Scientist: The target is a DUF4325 domain-containing protein from a Candidatus Rokubacteria bacterium.

Target sequence: MKVIRLRDYGPRMRTAVHAQQVHDQIAQALKASSRVCLDFADIESVGETFLDRSLGALVAWHGATVFRSLVFAHCSPSVAASIGKAFPQAGPIRGASRKKQPQARTALSGC

Starting minibinder: SAKEKREKIIKEVIEKLKKYDPELADSLYFFFSQISEPILKSEDAEEVMKQFYDYLKKLLKQAENN

In silico complex, binder last:
């Protein structure tokens, strides 16, 4: 199982850069058929942009069944609330067409 | 408590969804089971649980109308 210690990026997960870094690590682990533990220890907050472009993008690509491969560890009450609000509202579970994130490979080829 | 009653109702809706899409239902149950306890301790607990319940009810309604 791959463990991603989110505190290595800082105590507040808010930016698209953080989202892309975490997304890429999860996607790589899933390609290797590994489960992923997201370790939220010492994380004070997660922002909507971070959640949408990391976990939301994963759900859009893989479907909501990706949740079977994700362990959420050490979530504070506020972080858990942010996560719980993000997926039902984002709509990535309904459609994949909305999550055309600039990903490293596709961005290079499309331009 | 009222918060724990809503948690139980959410689990019941996921169980009903299992009849139509067992892989999705299992995945959502695993996800919810991991975050429900810290959500219940948050100041937004009622809002978050209501939003998740509404989402699940939409999924169940879509599955039933297929």
């Amino acid at each position: 199982m791959k463990v991603i210690r989110l505190r290595d990026y800082g105590p507040r997960m808010r930016t698209a850069v953080h989202a892309q870094q975490v997304h890429d690590q999860i996607a790589q682990a899933l390609k290797a058929s590994s489960r992923v533990c997201l370790d939220f220890a010492d994380i004070e907050s997660v922002g909507e942009t971070f959640l949408d472009r990391s976990l939301g993008a994963l759900v859009a690509w893989h479907g909501a069944t990706v949740f079977r491969s994700l362990v959420f560890a050490h979530c504070s009450p506020s972080v858990a609330a942010s996560i719980g609000k993000a997926f039902p509202q984002a709509g990535p579970i309904r459609g994949a067409s909305r999550k055309k994130q600039p990903q490293a490979r596709t961005a290079l080829s499309g331009c | 408590s009222a918060k724990e009653k809503r948690e139980k109702i959410i689990k019941e809706v996921i169980e009903k969804l299992k009849k139509y899409d067992p892989e999705l239902a299992d995945s959502l149950y695993f996800f919810f089971s991991q975050i429900s306890e810290p959500i219940l301790k948050s100041e937004d607990a009622e809002e978050v649980m209501k939003q998740f319940y509404d989402y699940l009810k939409k999924l169940l309604k879509q599955a039933e109308n297929n």

All structures and binding effects here are computed predictions, not measurements.

The first step is S27F. What happens?

Colleague: It gives a large predicted loss. Binder Ser27, in helix 2, lies against target Thr65 and hydrogen-bonds to its backbone. Phenylalanine gives that up for target Ala64, Phe67 and Phe87, while binder Ile35 loses target Phe72. The ring may be too bulky to let the helix seat properly.

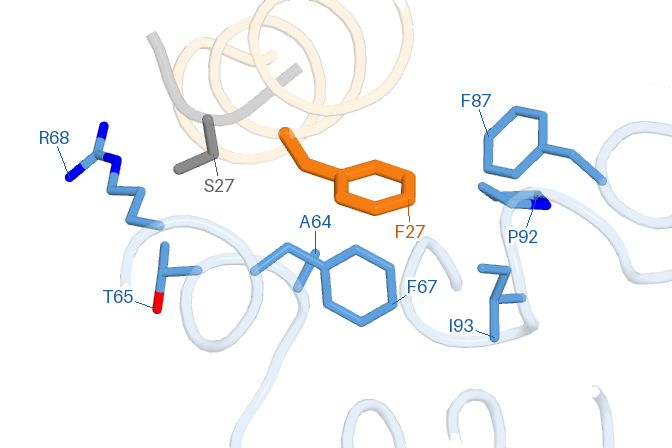
S27F near target Ala64, Thr65, Phe67 and Phe87, with the old side chain gray, the new one orange and target residues blue. Only one of the repeated predictions is pictured each time, with dashes for its possible hydrogen bonds; the text counts only contacts that most of the models share.

Scientist: How about I39Q?

Colleague: That is predicted to bind much worse. Binder Ile39, further along helix 2, rests on target Ala80. With glutamine there is no reliable placement of the binder, so the new contacts are unknown. A polar amide is probably a poor partner for alanine's methyl group.

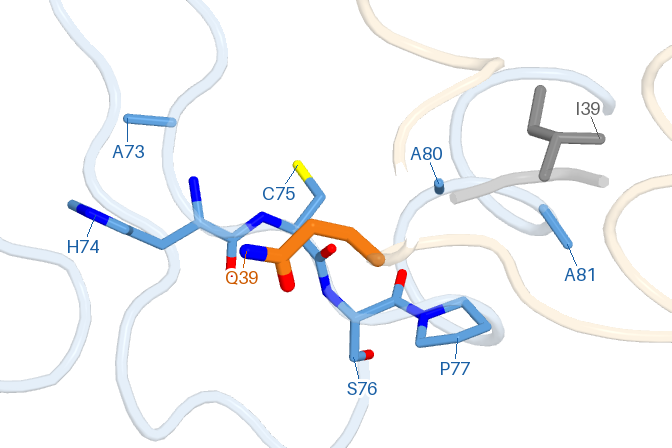
I39Q laid onto the earlier design's pose, near target Pro77, Ala80 and Ala81.

Scientist: And F30Q/I35V/V48Y together?

Colleague: The calculation strongly disfavors them. Binder Phe30 and Ile35 in helix 2 meet target Arg68 and Phe72 respectively, and Val48 in helix 3 meets target Ala81, Gly84 and Lys85. The variant has no dependable bound structure. Reduced nonpolar contact or crowding by tyrosine could be responsible, but the mutations cannot be separated.

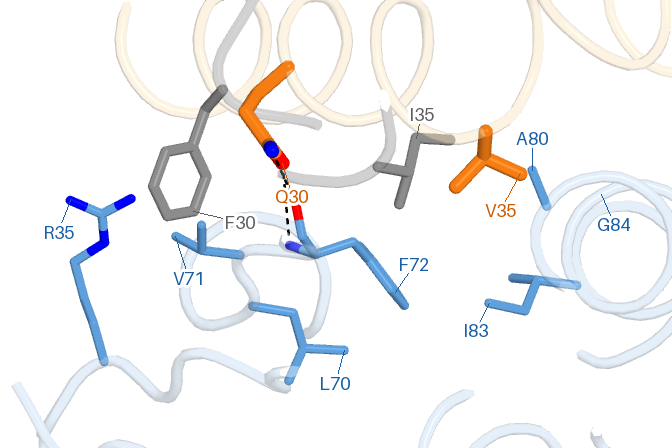
F30Q and I35V near target Leu70, Val71, Phe72 and Ala80.

Scientist: What does E47V do?

Colleague: The predicted effect is neutral. Binder Glu47, in helix 3, only grazes target Lys85, and valine makes no lasting contact, so there seems to be little to lose. The starting sequence remains the working design.

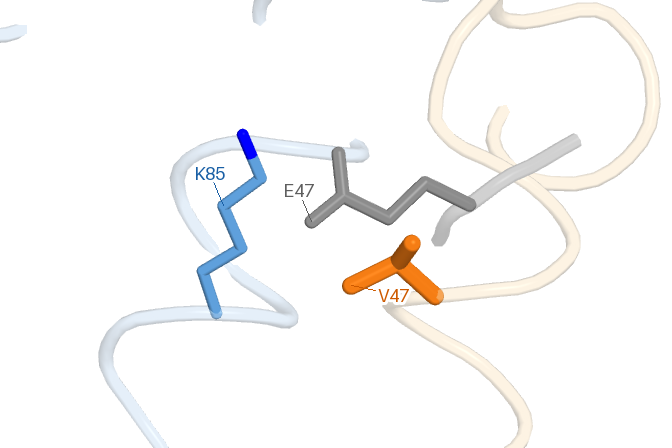
E47V beside target Lys85.

Scientist: What about I39E?

Colleague: A large loss is predicted, and the binding arrangement becomes uncertain. A charge replaces the hydrocarbon that covers target Ala80. Together with the glutamine result, this suggests that binder position 39 needs a nonpolar side chain.

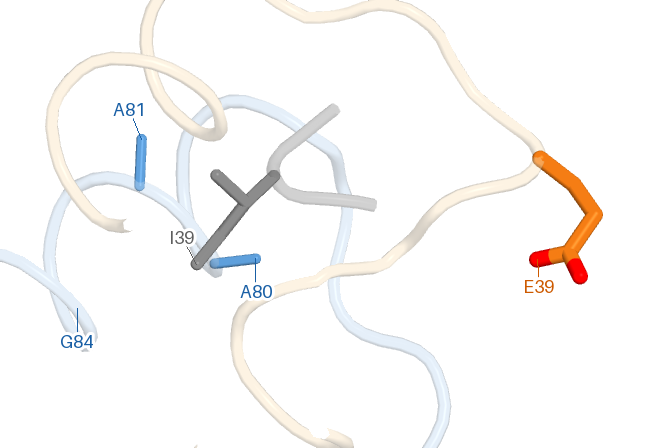
I39E laid onto the earlier design's pose, near target Ala80, Ala81 and Gly84.

Scientist: Next is F31I.

Colleague: Its predicted effect is strongly negative. Binder Phe31, in helix 2, nestles among target Phe67, Phe72, Ile83 and Phe87. Isoleucine keeps the aromatic partners but misses Ile83, and binder Ile35 loses target Phe72. A new salt bridge from binder Asp26 to target Arg68 does not make up for it. This hydrophobic patch apparently needs the reach of a ring.

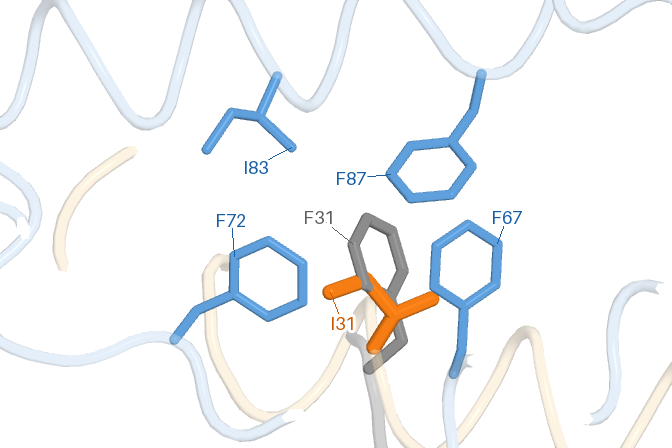
F31I among target Phe67, Phe72, Ile83 and Phe87.

Scientist: How does L28Y/Q34L/Q51K fare?

Colleague: It is predicted to bind far worse, with no trustworthy model of the complex. Binder Leu28 has no stable target contact, and Gln51 only skims target Lys85, Pro88 and Gln89. Binder Gln34, however, hydrogen-bonds to the strand backbone at target Leu70 and Phe72. Leucine's side chain cannot do that, which is a plausible cause, though not an isolated one.

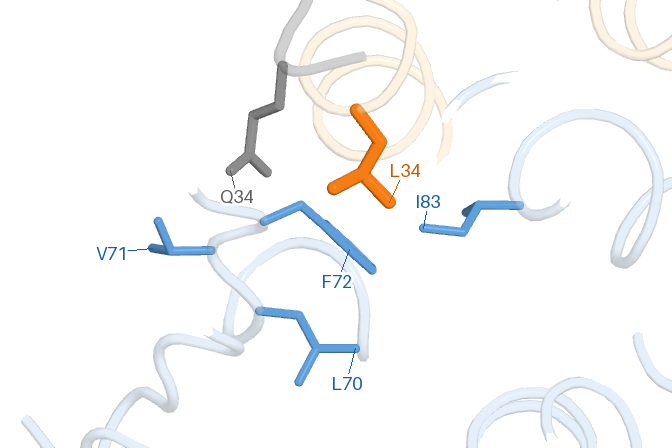
Q34L laid onto the earlier design's pose, beside target Leu70, Val71 and Phe72.

Scientist: And E23L/L28Y/V48A?

Colleague: That brings a large predicted loss. Binder Tyr28 reaches target Ala64, Phe67 and Pro92, but Leu23 has less contact with target Thr65 than glutamate has, and Ala48 hardly reaches valine's partners. Binder Ser27 also loses its hydrogen bond. Contact gained in one place may come at the cost of fit elsewhere.

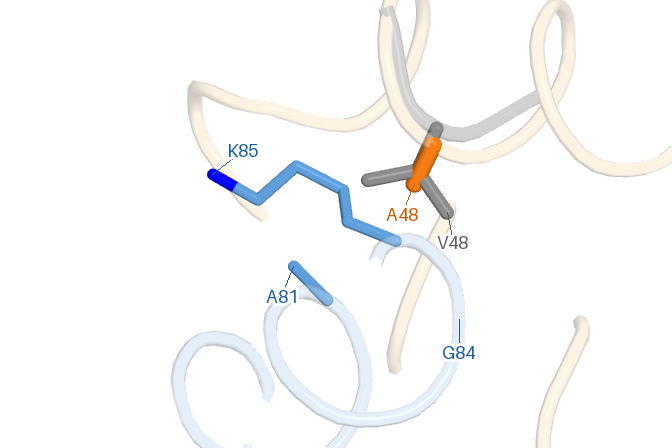
V48A near target Ala81, Gly84 and Lys85.

Scientist: What of E23K/V48T/F52P?

Colleague: It is heavily disfavored by the calculation. Binder Lys23 only brushes target Thr65, Thr48 keeps target Ala81 and Lys85 but not Gly84, and Pro52 loses most of phenylalanine's contact with target Pro88. Proline could also distort helix 3, although this step cannot single it out.

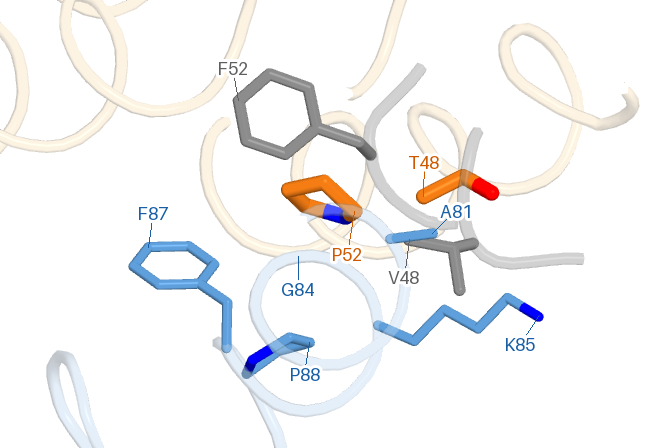
V48T and F52P near target Ala81, Gly84, Lys85, Phe87 and Pro88.

Scientist: Then Q34V/V48T/Q51T?

Colleague: The predicted effect is very negative, and the binder's position is unresolved. Valine, like leucine, cannot replace binder Gln34's hydrogen bonds to the target strand. That fits both results, but the threonines in helix 3 could contribute too.

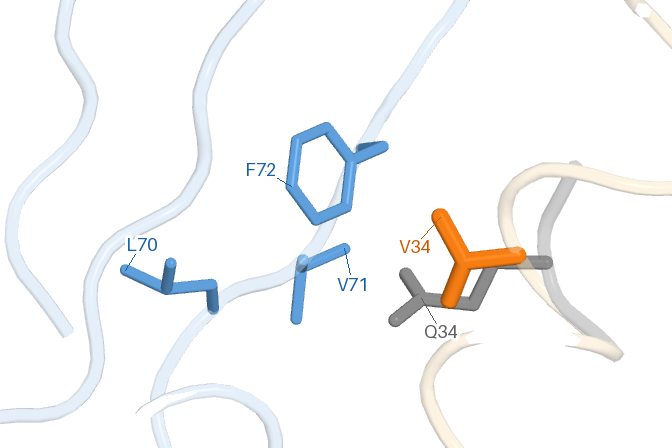
Q34V laid onto the earlier design's pose, beside target Leu70, Val71 and Phe72.

Scientist: What does F52Y do alone?

Colleague: It is predicted to bind worse. The binder's ring trades target Pro88 for Phe87. Perhaps the added hydroxyl is awkward against this nonpolar loop and shifts the ring.

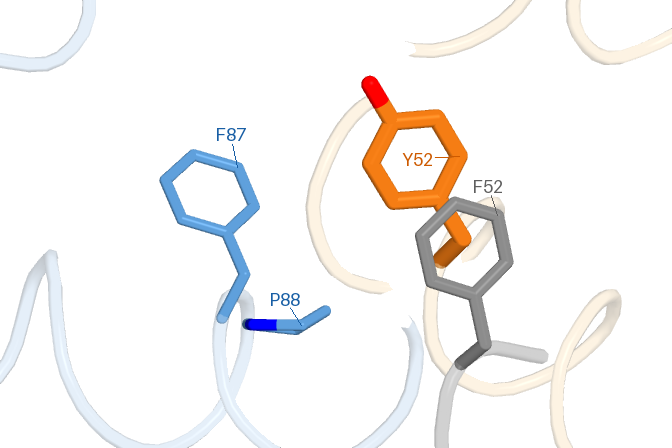
F52Y beside target Phe87 and Pro88.

Scientist: And F31L/I35V/F52Y?

Colleague: The predicted loss is large. Binder Leu31 misses target Ile83, as isoleucine does, Val35 leaves target Phe72 and just skims Ala80, and Tyr52 again moves to target Phe87. The drop exceeds that of F52Y alone, so shrinking the hydrophobic side chains on helix 2 probably adds to it.

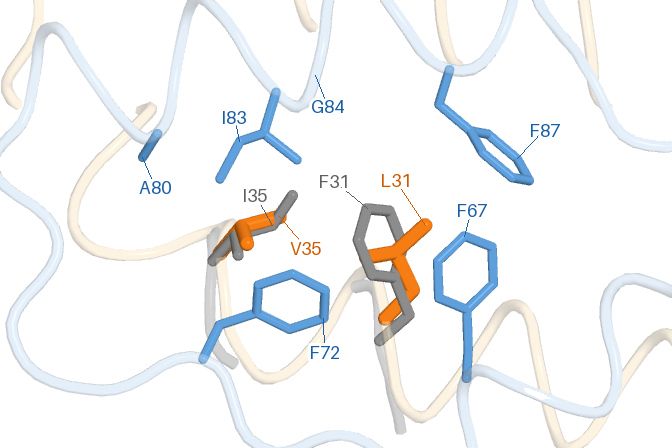
F31L and I35V near target Phe67, Phe72, Ala80, Ile83 and Phe87.

Scientist: How about V48S?

Colleague: That gives a predicted gain and becomes the working design. Binder Val48 makes nonpolar contact with target Ala81, Gly84 and Lys85, whereas serine stays against Ala81 and hydrogen-bonds to its backbone. Elsewhere, binder Glu23 forms a salt bridge with target Arg68, binder Leu24 meets target Thr65, and binder Gln51 settles against target Lys85. A small hydrogen-bond donor may help the whole binder seat better. Threonine also has a hydroxyl, but it is bulkier and appears only alongside other mutations.

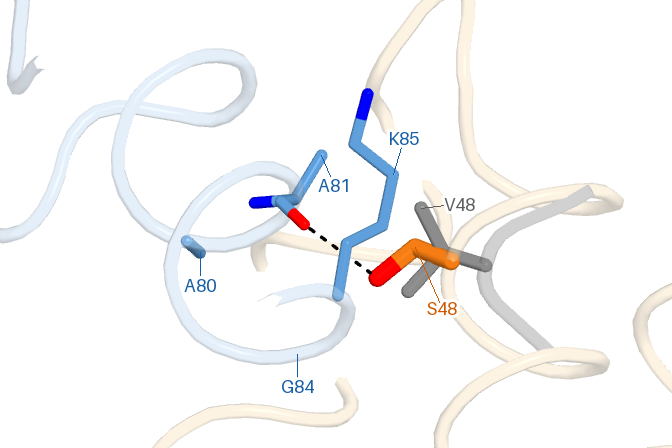
V48S near target Ala81, Gly84 and Lys85.

Scientist: On that background, what does S27A do?

Colleague: Predicted binding is about the same, so it is not kept. Alanine loses the hydrogen bond to target Thr65, but stays against Thr65 and Arg68 and adds Phe67. The salt bridge to target Arg68 passes from binder Glu23 to Asp26. Given the phenylalanine result, small size seems to matter more here than the hydroxyl.

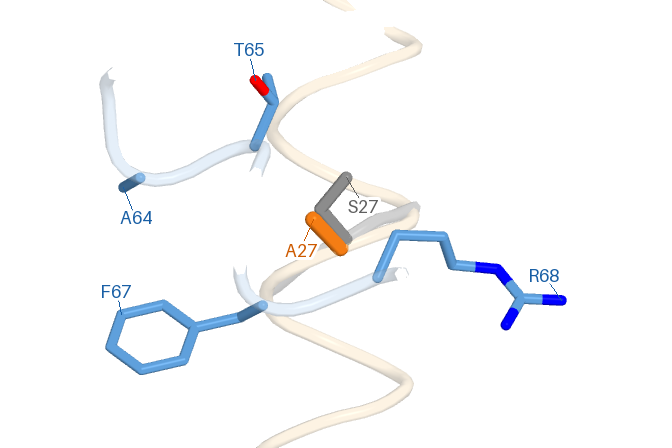
S27A near target Thr65, Phe67 and Arg68.

Scientist: And F52P by itself?

Colleague: It is predicted to bind much worse. In the working design, binder Phe52 only grazes target Gly84, and proline actually makes firmer contact there, so the contacts do not explain the loss. Proline lacks the backbone NH a helix relies on, and may disrupt helix 3.

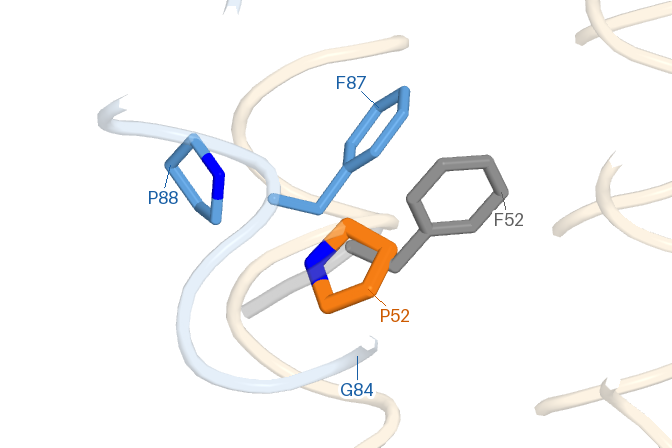
F52P near target Gly84, Phe87 and Pro88.

Scientist: What about F30V/S42G/S48A?

Colleague: The calculation strongly disfavors it, and the binder shifts on the target. Binder Val30 loses phenylalanine's contact with target Arg35 and most of that with Arg68. Gly42, in the binder's loop, scarcely reaches target Pro77, where serine rests. Binder Ala48 still touches target Ala81 but cannot form serine's hydrogen bond. Any of these could contribute.

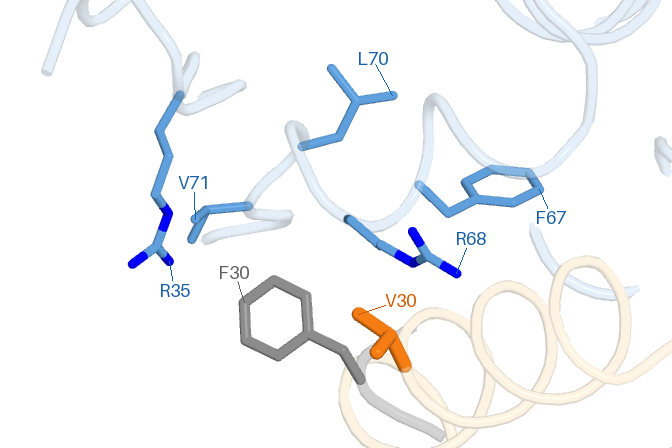
F30V near target Arg35, Phe67 and Arg68.

Scientist: Does Q51H make a difference?

Colleague: The predicted effect is neutral, so the working design stays. Binder Gln51 touches target Lys85 and Pro88, while histidine touches Lys85 and Gln89. It looks like an even exchange.

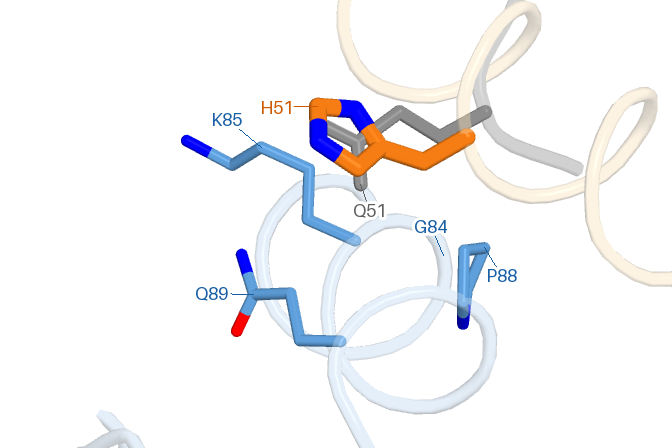
Q51H near target Lys85, Pro88 and Gln89.

Scientist: And L17I/S27A/Q51H?

Colleague: This is predicted to bind better and becomes the working design. Binder position 17, in helix 1, has no persistent target contact as either leucine or isoleucine. Binder Ala27 again trades its hydrogen bond for contact with target Phe67, and His51 keeps target Lys85 but not Pro88. Binder Asp26 replaces Glu23 in pairing with target Arg68, and binder Glu47 gains a salt bridge to target Lys85. S27A and Q51H are each neutral alone and L17I is never tried alone, so the gain could reflect a combined effect or a subtle change in the binder's fold.

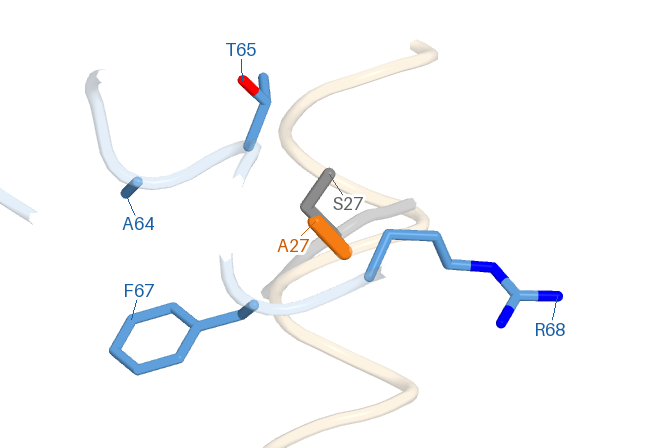
S27A near target Ala64, Thr65, Phe67 and Arg68.

Scientist: Which design is best overall?

Colleague: That last one, carrying L17I/S27A/V48S/Q51H. It is predicted to bind far better than the start, with a confidently modelled interface.

Final sequence: SAKEKREKIIKEVIEKIKKYDPELADALYFFFSQISEPILKSEDAEESMKHFYDYLKKLLKQAENN

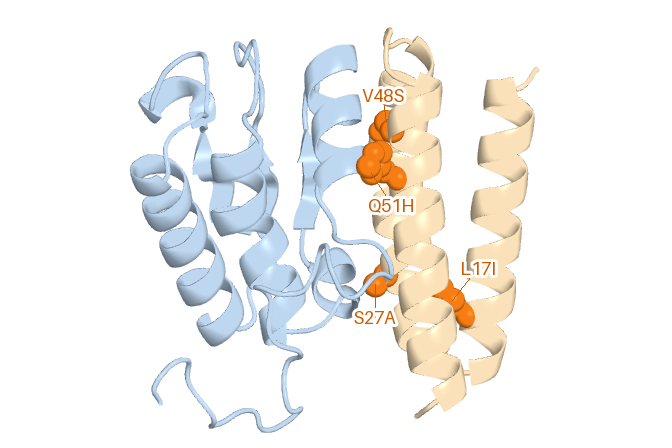
The final complex, with the target pale blue, the binder pale orange and side chains that differ from the start as orange spheres.

Scientist: So what does this target want from a binder?

Colleague: The predictions favor a hydrophobic face on helix 2, with an aromatic Phe31 against target Phe67, Phe72, Ile83 and Phe87, and a nonpolar Ile39 against target Ala80. Binder Phe30, Ile35 and the strand-binding amide of Gln34 also look worth keeping, though they are only changed in combinations.

Small side chains are favored where the helices approach the target: alanine or serine at binder position 27, and serine at 48, bonding to the backbone of target Ala81. Around these, binder Asp26 pairs with target Arg68, and binder Asp44 and Glu47 with target Lys85, although the value of those salt bridges is not isolated.

On the binder, the calculation argues against a bulky ring at 27, a smaller aliphatic side chain at 31, a polar or charged one at 39, and tyrosine or especially proline in place of Phe52.